The target is a MerR family transcriptional regulator from the Terrabacteria group.

Target sequence: MRIGELSERTGASVRALRYYEEQGLLRPSRTPSGQRVYTADAVARVGLLRRLYAAGLSSQVIARVMPCVDTPSTSVTGRTLEVMHGEHDRLSEQIEQLLATRDQLTLLIEAASTHHAAELAASAA

Starting binder sequence: SDEEFEDFKRRGLRFLREFLRYLKRQRRDPRVSKKNKKLIEKTIREVEEAIRETEASENSDKNYENIGFAVFIGRLARGKIDKKVKKDKQ

Backbone model:
Amino acid sequence: MRIGELSERTGASVRALRYYEEQGLLRPSRTPSGQRVYTADAVARVGLLRRLYAAGLSSQVIARVMPCVDTPSTSVTGRTLEVMHGEHDRLSEQIEQLLATRDQLTLLIEAASTHHAAELAASAA
Amino acid sequence: SDEEFEDFKRRGLRFLREFLRYLKRQRRDPRVSKKNKKLIEKTIREVEEAIRETEASENSDKNYENIGFAVFIGRLARGKIDKKVKKDKQ
Repeated sequence: MRIGELSERTGASVRALRYYEEQGLLRPSRTPSGQRVYTADAVARVGLLRRLYAAGLSSQVIARVMPCVDTPSTSVTGRTLEVMHGEHDRLSEQIEQLLATRDQLTLLIEAASTHHAAELAASAA
Repeated sequence: SDEEFEDFKRRGLRFLREFLRYLKRQRRDPRVSKKNKKLIEKTIREVEEAIRETEASENSDKNYENIGFAVFIGRLARGKIDKKVKKDKQ
């Protein structure tokens, strides 16, 4: 299939697909005329890439993960698991920080709402 | 096409079935610890479920993605178990 069909079938933009190629994460075959062609396997690979990006992984991290698909071995897969655990820990830390920020904002909203209600009551009096 | 999907599905099933056979061999191996045999039993159930889901899948872009993901997860699980059983046999 051509890049436009792959884009339609996966929901990834043509720009995203070319970016994946630039990052070495997606490799098209070439026709004799030099045009990019993809096998149906590319639907699965783009789907996997989109899942990894949606999990918050960077292109650099994904490049370290993808060898377990391309050239599987015990050592490659072990390194992939270490990378993914590290990213899980990093995301967990970010979630904790965002929850603390949300909780702080909740307290500010409550204080502002109480002050606003008191101002309205004083004005009515 | 349907033919392309069936070829992709067949290749995914080949990996999953080979992994299932590997797991069953490790389950029978007396050198593998009781703890790791418990992990292997759980993994066998998960791989059998993935095989059933893949066998039932029809041609769709979602099923290309689901099969690809199942194979990806399966390769990670195999690497994890390989490491653990090699350590048991040292």

All structures and binding effects described here are computed predictions, and none has been measured.

## Variant 1: E65F

The starting binder is the first working design. E65F changes a glutamate in its third helix that lies against target G47. The replacement leaves the binder much weaker in prediction, with no reliable placement on the target. Glycine lets a neighbouring helix come very close, so a rigid phenyl ring may not fit where a flexible glutamate does. E65 stays.

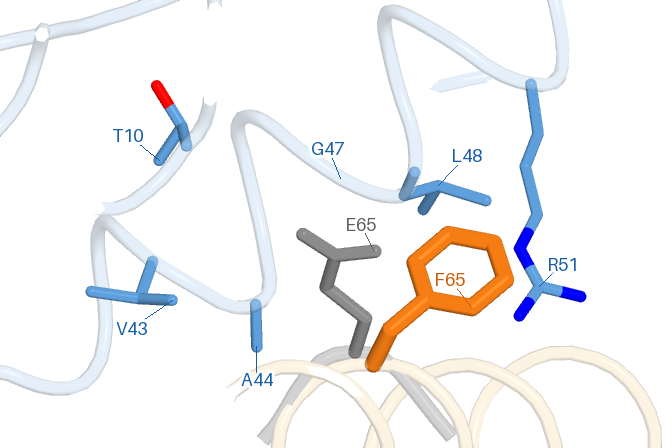
E65F laid onto the earlier pose near target A44, G47, L48 and R51, with the old side chain gray, the new one orange and target residues blue. Dashes in these pictures mark polar contacts in a single prediction; the text counts only contacts that most of the models share.

## Variant 2: R78H

Binder R78, also in helix 3, has no lasting contact with the target. Here R78H raises predicted binding, and the variant becomes the working design. The histidine makes no lasting contact either, so the interface does not explain the gain. An indirect effect on the binder's shape or charge is possible.

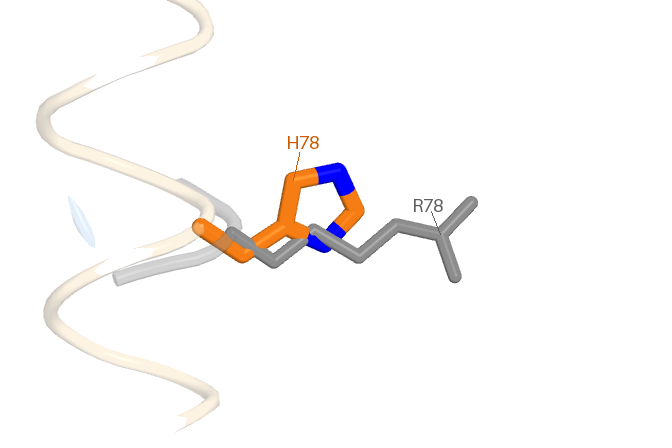
R78H, with no target residue near enough to draw.

## Variant 3: F8M+Y64R

Binder F8, in helix 1, rests on target D41 and A44, while binder Y64, in helix 3, covers target A40, V43 and A44. The F8M+Y64R variant is predicted to bind far worse than the working design and is discarded. It has no dependable docked position. The two rings probably form a shared cover over these mostly small, nonpolar residues, though the loss cannot be assigned to either replacement alone.

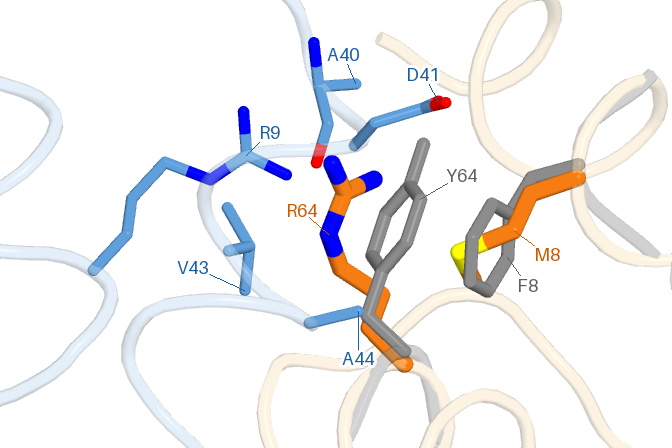
F8M+Y64R laid onto the earlier pose, beside target R9, A40, D41, V43 and A44.

## Variant 4: S57A

S57 sits in a binder loop and makes no regular contact with the target. Computed binding for S57A is essentially unaltered. The alanine also stays clear of the target, suggesting that the serine hydroxyl does little for the interface. The working design keeps S57.

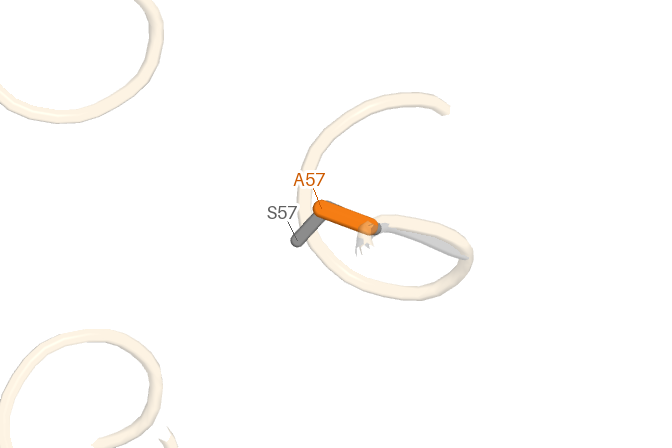
S57A, with no target residue close enough to appear.

## Variant 5: K86R

Binder K86, late in helix 3, only grazes target T74. Following K86R, predicted binding is about the same. The arginine keeps the positive charge but finds no steady partner, so the faint contact with T74 appears dispensable. The replacement is not kept.

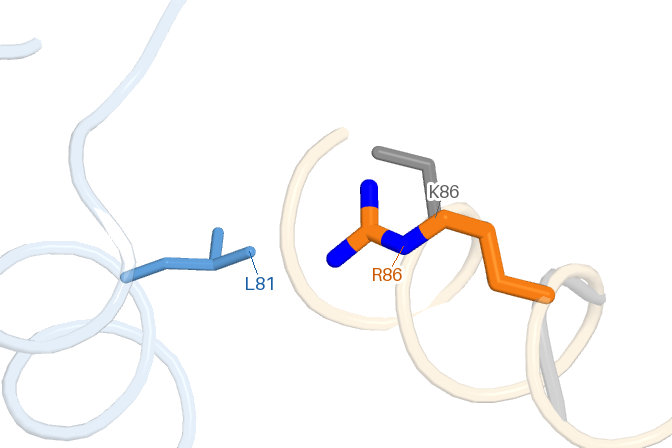
K86R near target L81, with the old binder laid onto the new pose.

## Variant 6: F69Y

Binder F69, in helix 3, lies against target R51. F69Y seems to leave predicted affinity intact. Tyrosine rests on R51 as well, although binder F72 loses its contact with target C68. Either aromatic ring can offer a flat, electron-rich face to an arginine, which may be why they are interchangeable here. The working design retains F69.

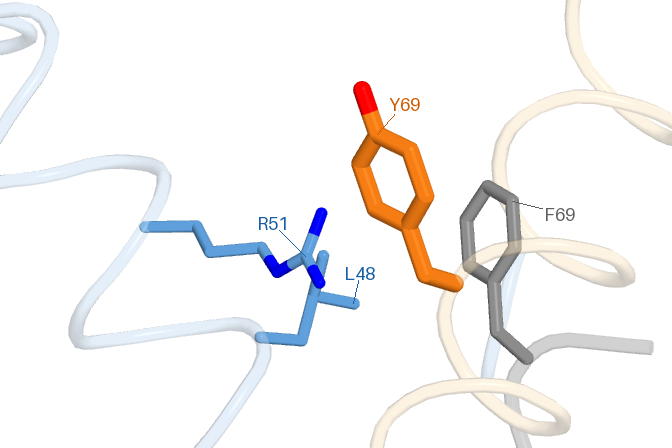
F69Y beside target L48 and R51.

## Variant 7: L76K

Binder L76, in helix 3, sits against target T80, L81 and M84. L76K leaves the binder far weaker by prediction, and the model no longer places it with confidence. This patch is largely hydrophobic, so a lysine would probably have to pull its charge out of water with nothing to pair it with. L76 stays in the working design.

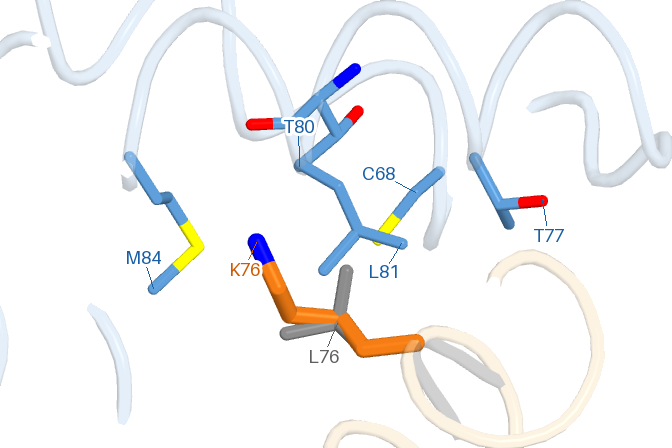
L76K laid onto the earlier pose, among target C68, T77, T80, L81 and M84.

## Variant 8: K80N

Binder K80, one helical turn further along, just brushes target L81. Here K80N keeps predicted binding steady. Asparagine settles more fully against L81, but a polar amide probably gains little from meeting a leucine. The variant is not carried forward.

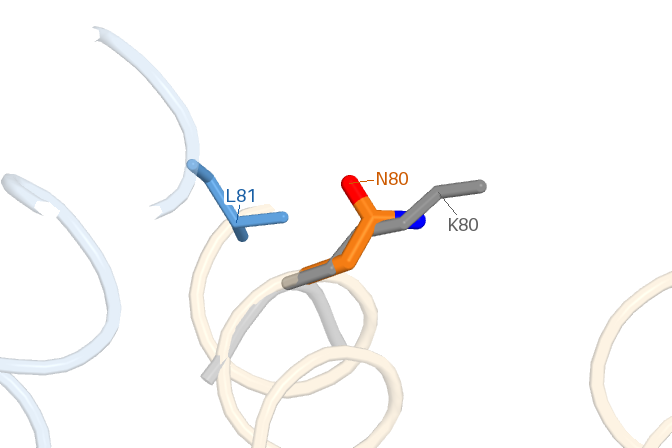
K80N next to target L81.

## Variant 9: K80A

K80A replaces the same binder lysine, at the edge of target L81. This variant is predicted to be a better binder than the working design and takes its place. Alanine touches L81 only lightly, so added contact does not account for the gain. Nor does losing the charge alone, since asparagine is also neutral. Alanine favors helices much more than asparagine does, and it may steady helix 3 while removing a long polar chain from beside the leucine.

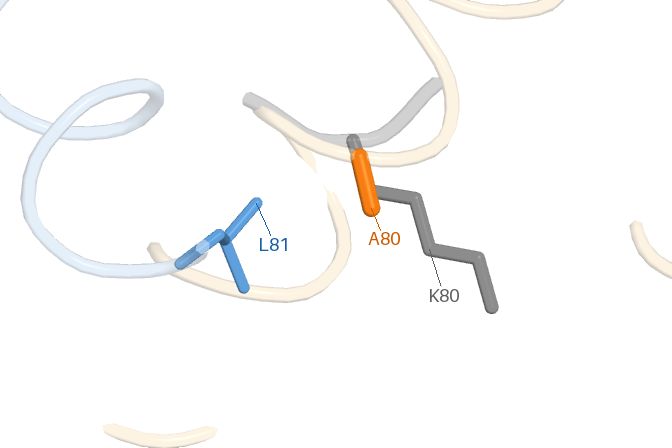
K80A next to target L81.

## Variant 10: L76V

In the working design, binder L76 now reaches target C68 as well as T80, L81 and M84. The calculation for L76V gives roughly unaltered binding. The shorter valine holds L81 and M84 but lets go of C68 and T80, while binder A80 comes to rest on L81. Taken with the lysine result, this suggests that nonpolar character matters more here than exact length. The working design is unchanged.

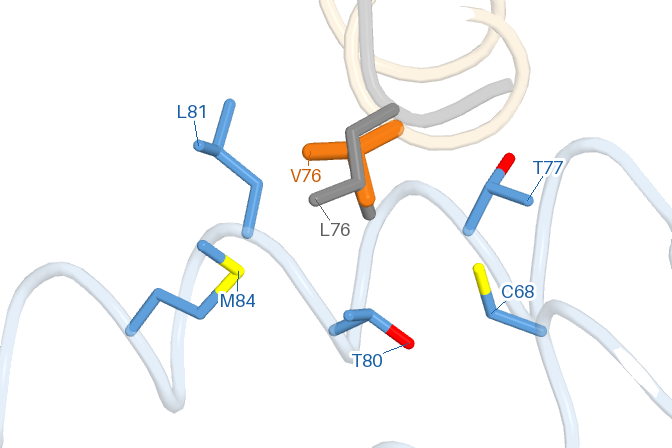
L76V among target C68, T77, T80, L81 and M84.

## Variant 11: S57A

S57A returns, now with H78 and A80 in the binder, where the loop serine still has no stable target contact. Following the replacement, modelled binding is much as before. Alanine again finds no partner, so the position appears indifferent to this swap in both settings. S57 remains.

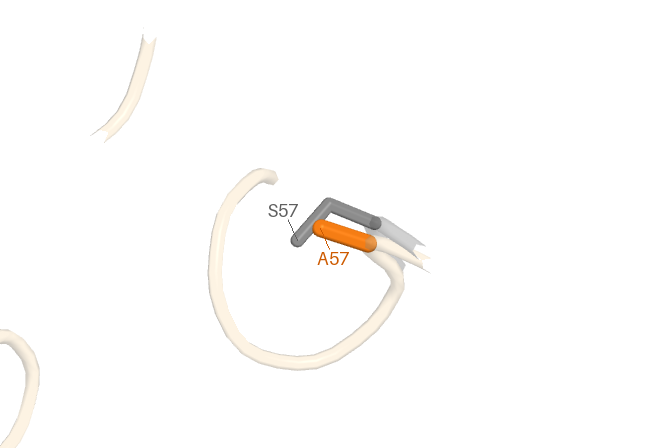
S57A, with no target residue within drawing range.

## Variant 12: D61N+R75A

Binder D61, in helix 3, touches target R9 and V43 and forms a salt bridge with R9. Further along that helix, R75 leans on target P72. D61N+R75A seems to diminish predicted affinity sharply and is dropped.

The binder docks in a different pose, with N61 touching only V43 and A75 meeting target C68 instead of P72. Asparagine lacks the charge for a salt bridge, and alanine has far less reach than arginine. Either loss, or both, could let the helix shift.

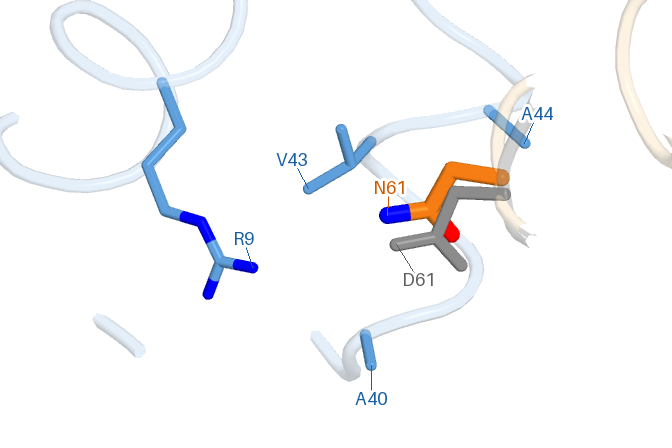
D61N near target R9, A40, V43 and A44, with the old binder laid onto the new pose.

## Variant 13: L16F+L76V

Binder L16, in helix 1, makes no sustained target contact, while L76 lies on target C68, T80, L81 and M84. L16F+L76V leaves the binder stronger in prediction, and both replacements enter the working design.

V76 contacts T80, L81 and M84, and F16 remains off the interface. L76V alone makes little difference on the same background, which points to L16F or to the combination. The larger ring may improve packing within the binder, but L16F is not tested alone and the target contacts do not explain the gain.

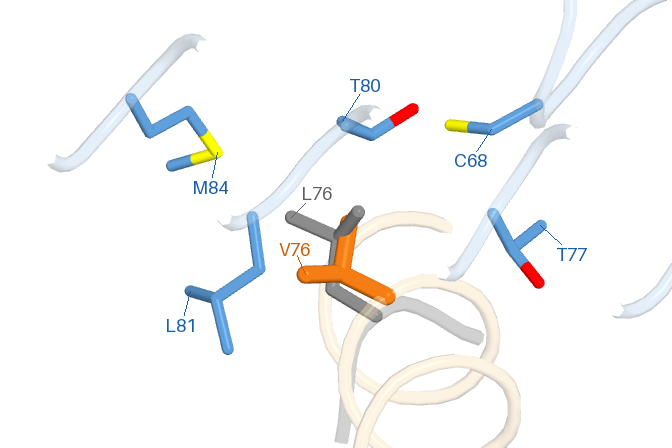
The L76V replacement among target C68, T77, T80, L81 and M84.

## Variant 14: D61Y+K83I

Binder D61 pairs with target R9 and touches V43, while binder K83, in helix 3, forms a salt bridge with target E82. Here D61Y+K83I lowers predicted binding greatly, and neither replacement is kept.

Y61 still lies against R9 and V43, I83 skims target T74 and G78, and both salt bridges are gone. Elsewhere, binder F69 gains contact with target L48 and binder F8 loses target D41. Uncharged contacts apparently cannot make up for the charge pairs at opposite ends of the interface, though the share of each replacement is unknown.

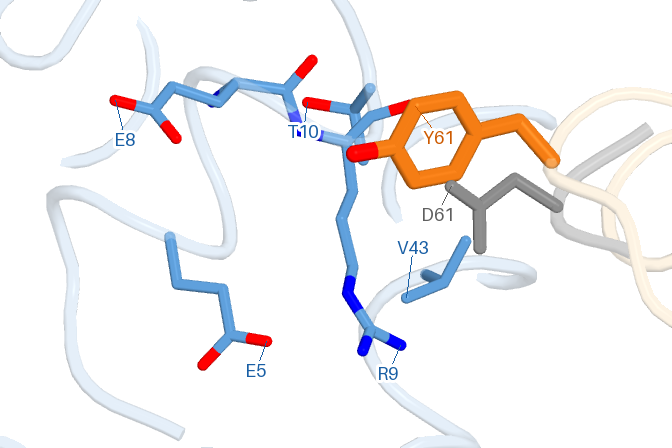
The D61Y replacement near target E5, E8, R9, T10 and V43.

## Variant 15: F69Q

F69Q replaces the binder ring that rests on target R51. The variant is expected to bind the target far less well than the working design. Glutamine still touches R51 and even adds a hydrogen bond to it. That bond, exposed to competition from water, is probably worth less than the broad face shared by phenylalanine and tyrosine. F69 is retained.

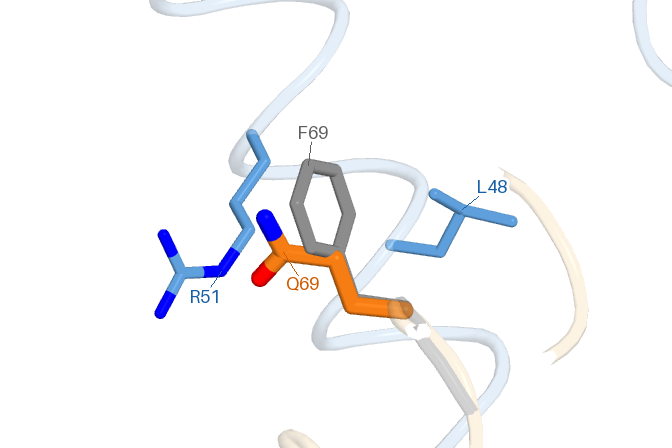
F69Q beside target L48 and R51.

## Variant 16: F69E

F69E puts a negative charge in place of the same binder ring on target R51. Computed binding is much weaker. Glutamate forms a salt bridge with R51, but binder N66 loses its hydrogen bond to that arginine. Since glutamine also fares badly, the missing ring is the likeliest common cause, and a complementary charge does not compensate for it. The variant is set aside.

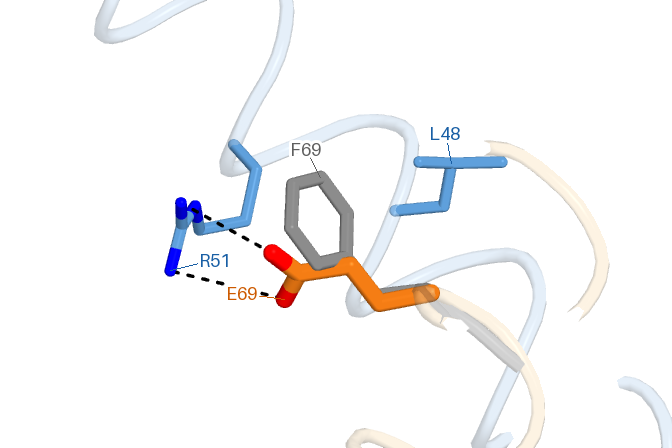
F69E beside target L48 and R51.

## Variant 17: F8R

Binder F8 lies over target D41 and A44. Following F8R, predicted binding is greatly reduced, and no trustworthy pose emerges. Arginine could in principle pair with D41, but binder R11 already provides that partner. The ring's nonpolar bulk against A44 may matter more, which would also fit the F8M+Y64R result. F8 stays.

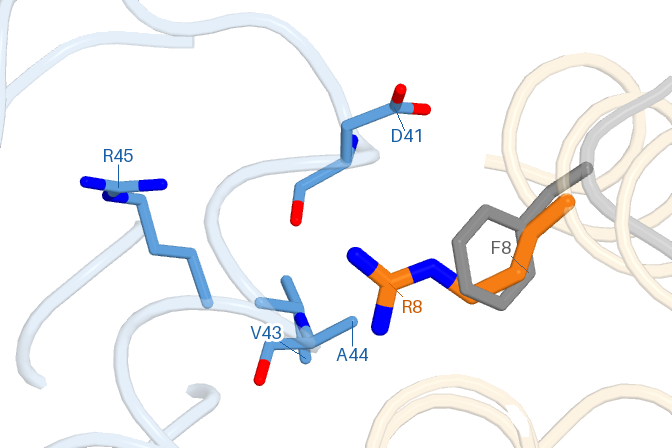
F8R laid onto the earlier pose, near target D41, V43, A44 and R45.

## Variant 18: R75Y

Binder R75 rests against target P72, a loop residue. R75Y seems to cut predicted affinity severely and is not adopted. Tyrosine still contacts P72, so the contacts leave the loss unexplained. The arginine's charge or flexibility may count, which would be consistent with D61N+R75A.

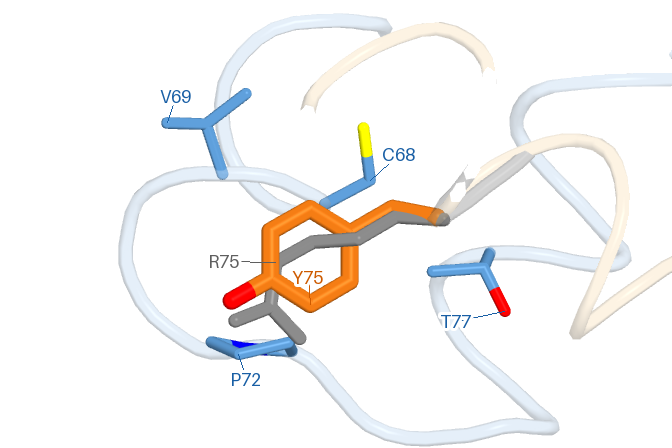
R75Y near target C68, V69, P72 and T77.

## The resulting design

The best design is variant 13, which carries L16F+L76V+R78H+K80A relative to the start. It is predicted to bind far better than the starting binder, with a confidently modelled interface.

Final binder sequence: SDEEFEDFKRRGLRFFREFLRYLKRQRRDPRVSKKNKKLIEKTIREVEEAIRETEASENSDKNYENIGFAVFIGRVAHGAIDKKVKKDKQ

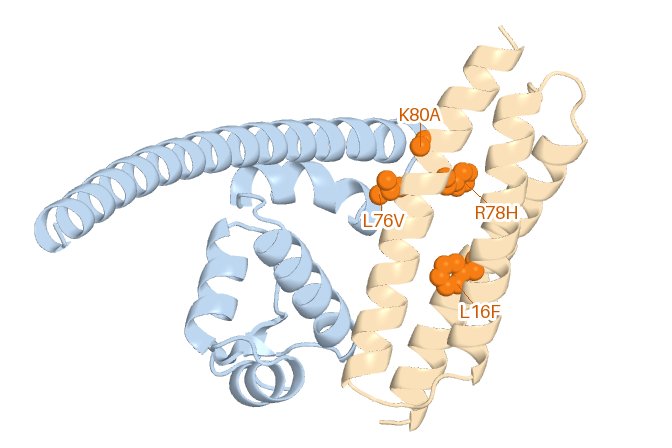
The whole final complex, with the target pale blue, the binder pale orange and side chains that differ from the start as orange spheres.

## What this target wants

The predictions favor a binder that lays helix 3 along the target, supported by helix 1. At one end, binder F8 and Y64 cover the patch around target A40, V43 and A44. Binder E4 also touches A40, while binder R11 and D61 form salt bridges with target D41 and R9. In the middle, binder E65 lies over target G47, and target R51 takes a hydrogen bond from binder N66 and an aromatic ring, phenylalanine or tyrosine, from position 69.

Further along, binder F72 meets the hydrophobic group of target L48, L52, V65, C68 and V69. Binder position 76 suits leucine or valine against target T80, L81 and M84, and position 75 does best as arginine beside target P72. Binder D82 hydrogen bonds to target T74, and binder K83 pairs with target E82. The roles of E4, R11, N66, F72 and D82 rest on the modelled structure alone, while D61, Y64 and K83 are replaced only in pairs.

The predictions argue against a positive charge at binder position 8 or 76, phenylalanine at 65, tyrosine at 75, glutamine or glutamate at 69, and combinations that remove the salt bridges to target R9 or E82. They favor preserving the central contacts and adjusting the surroundings, with histidine at 78, alanine at 80, and phenylalanine at 16 together with valine at 76.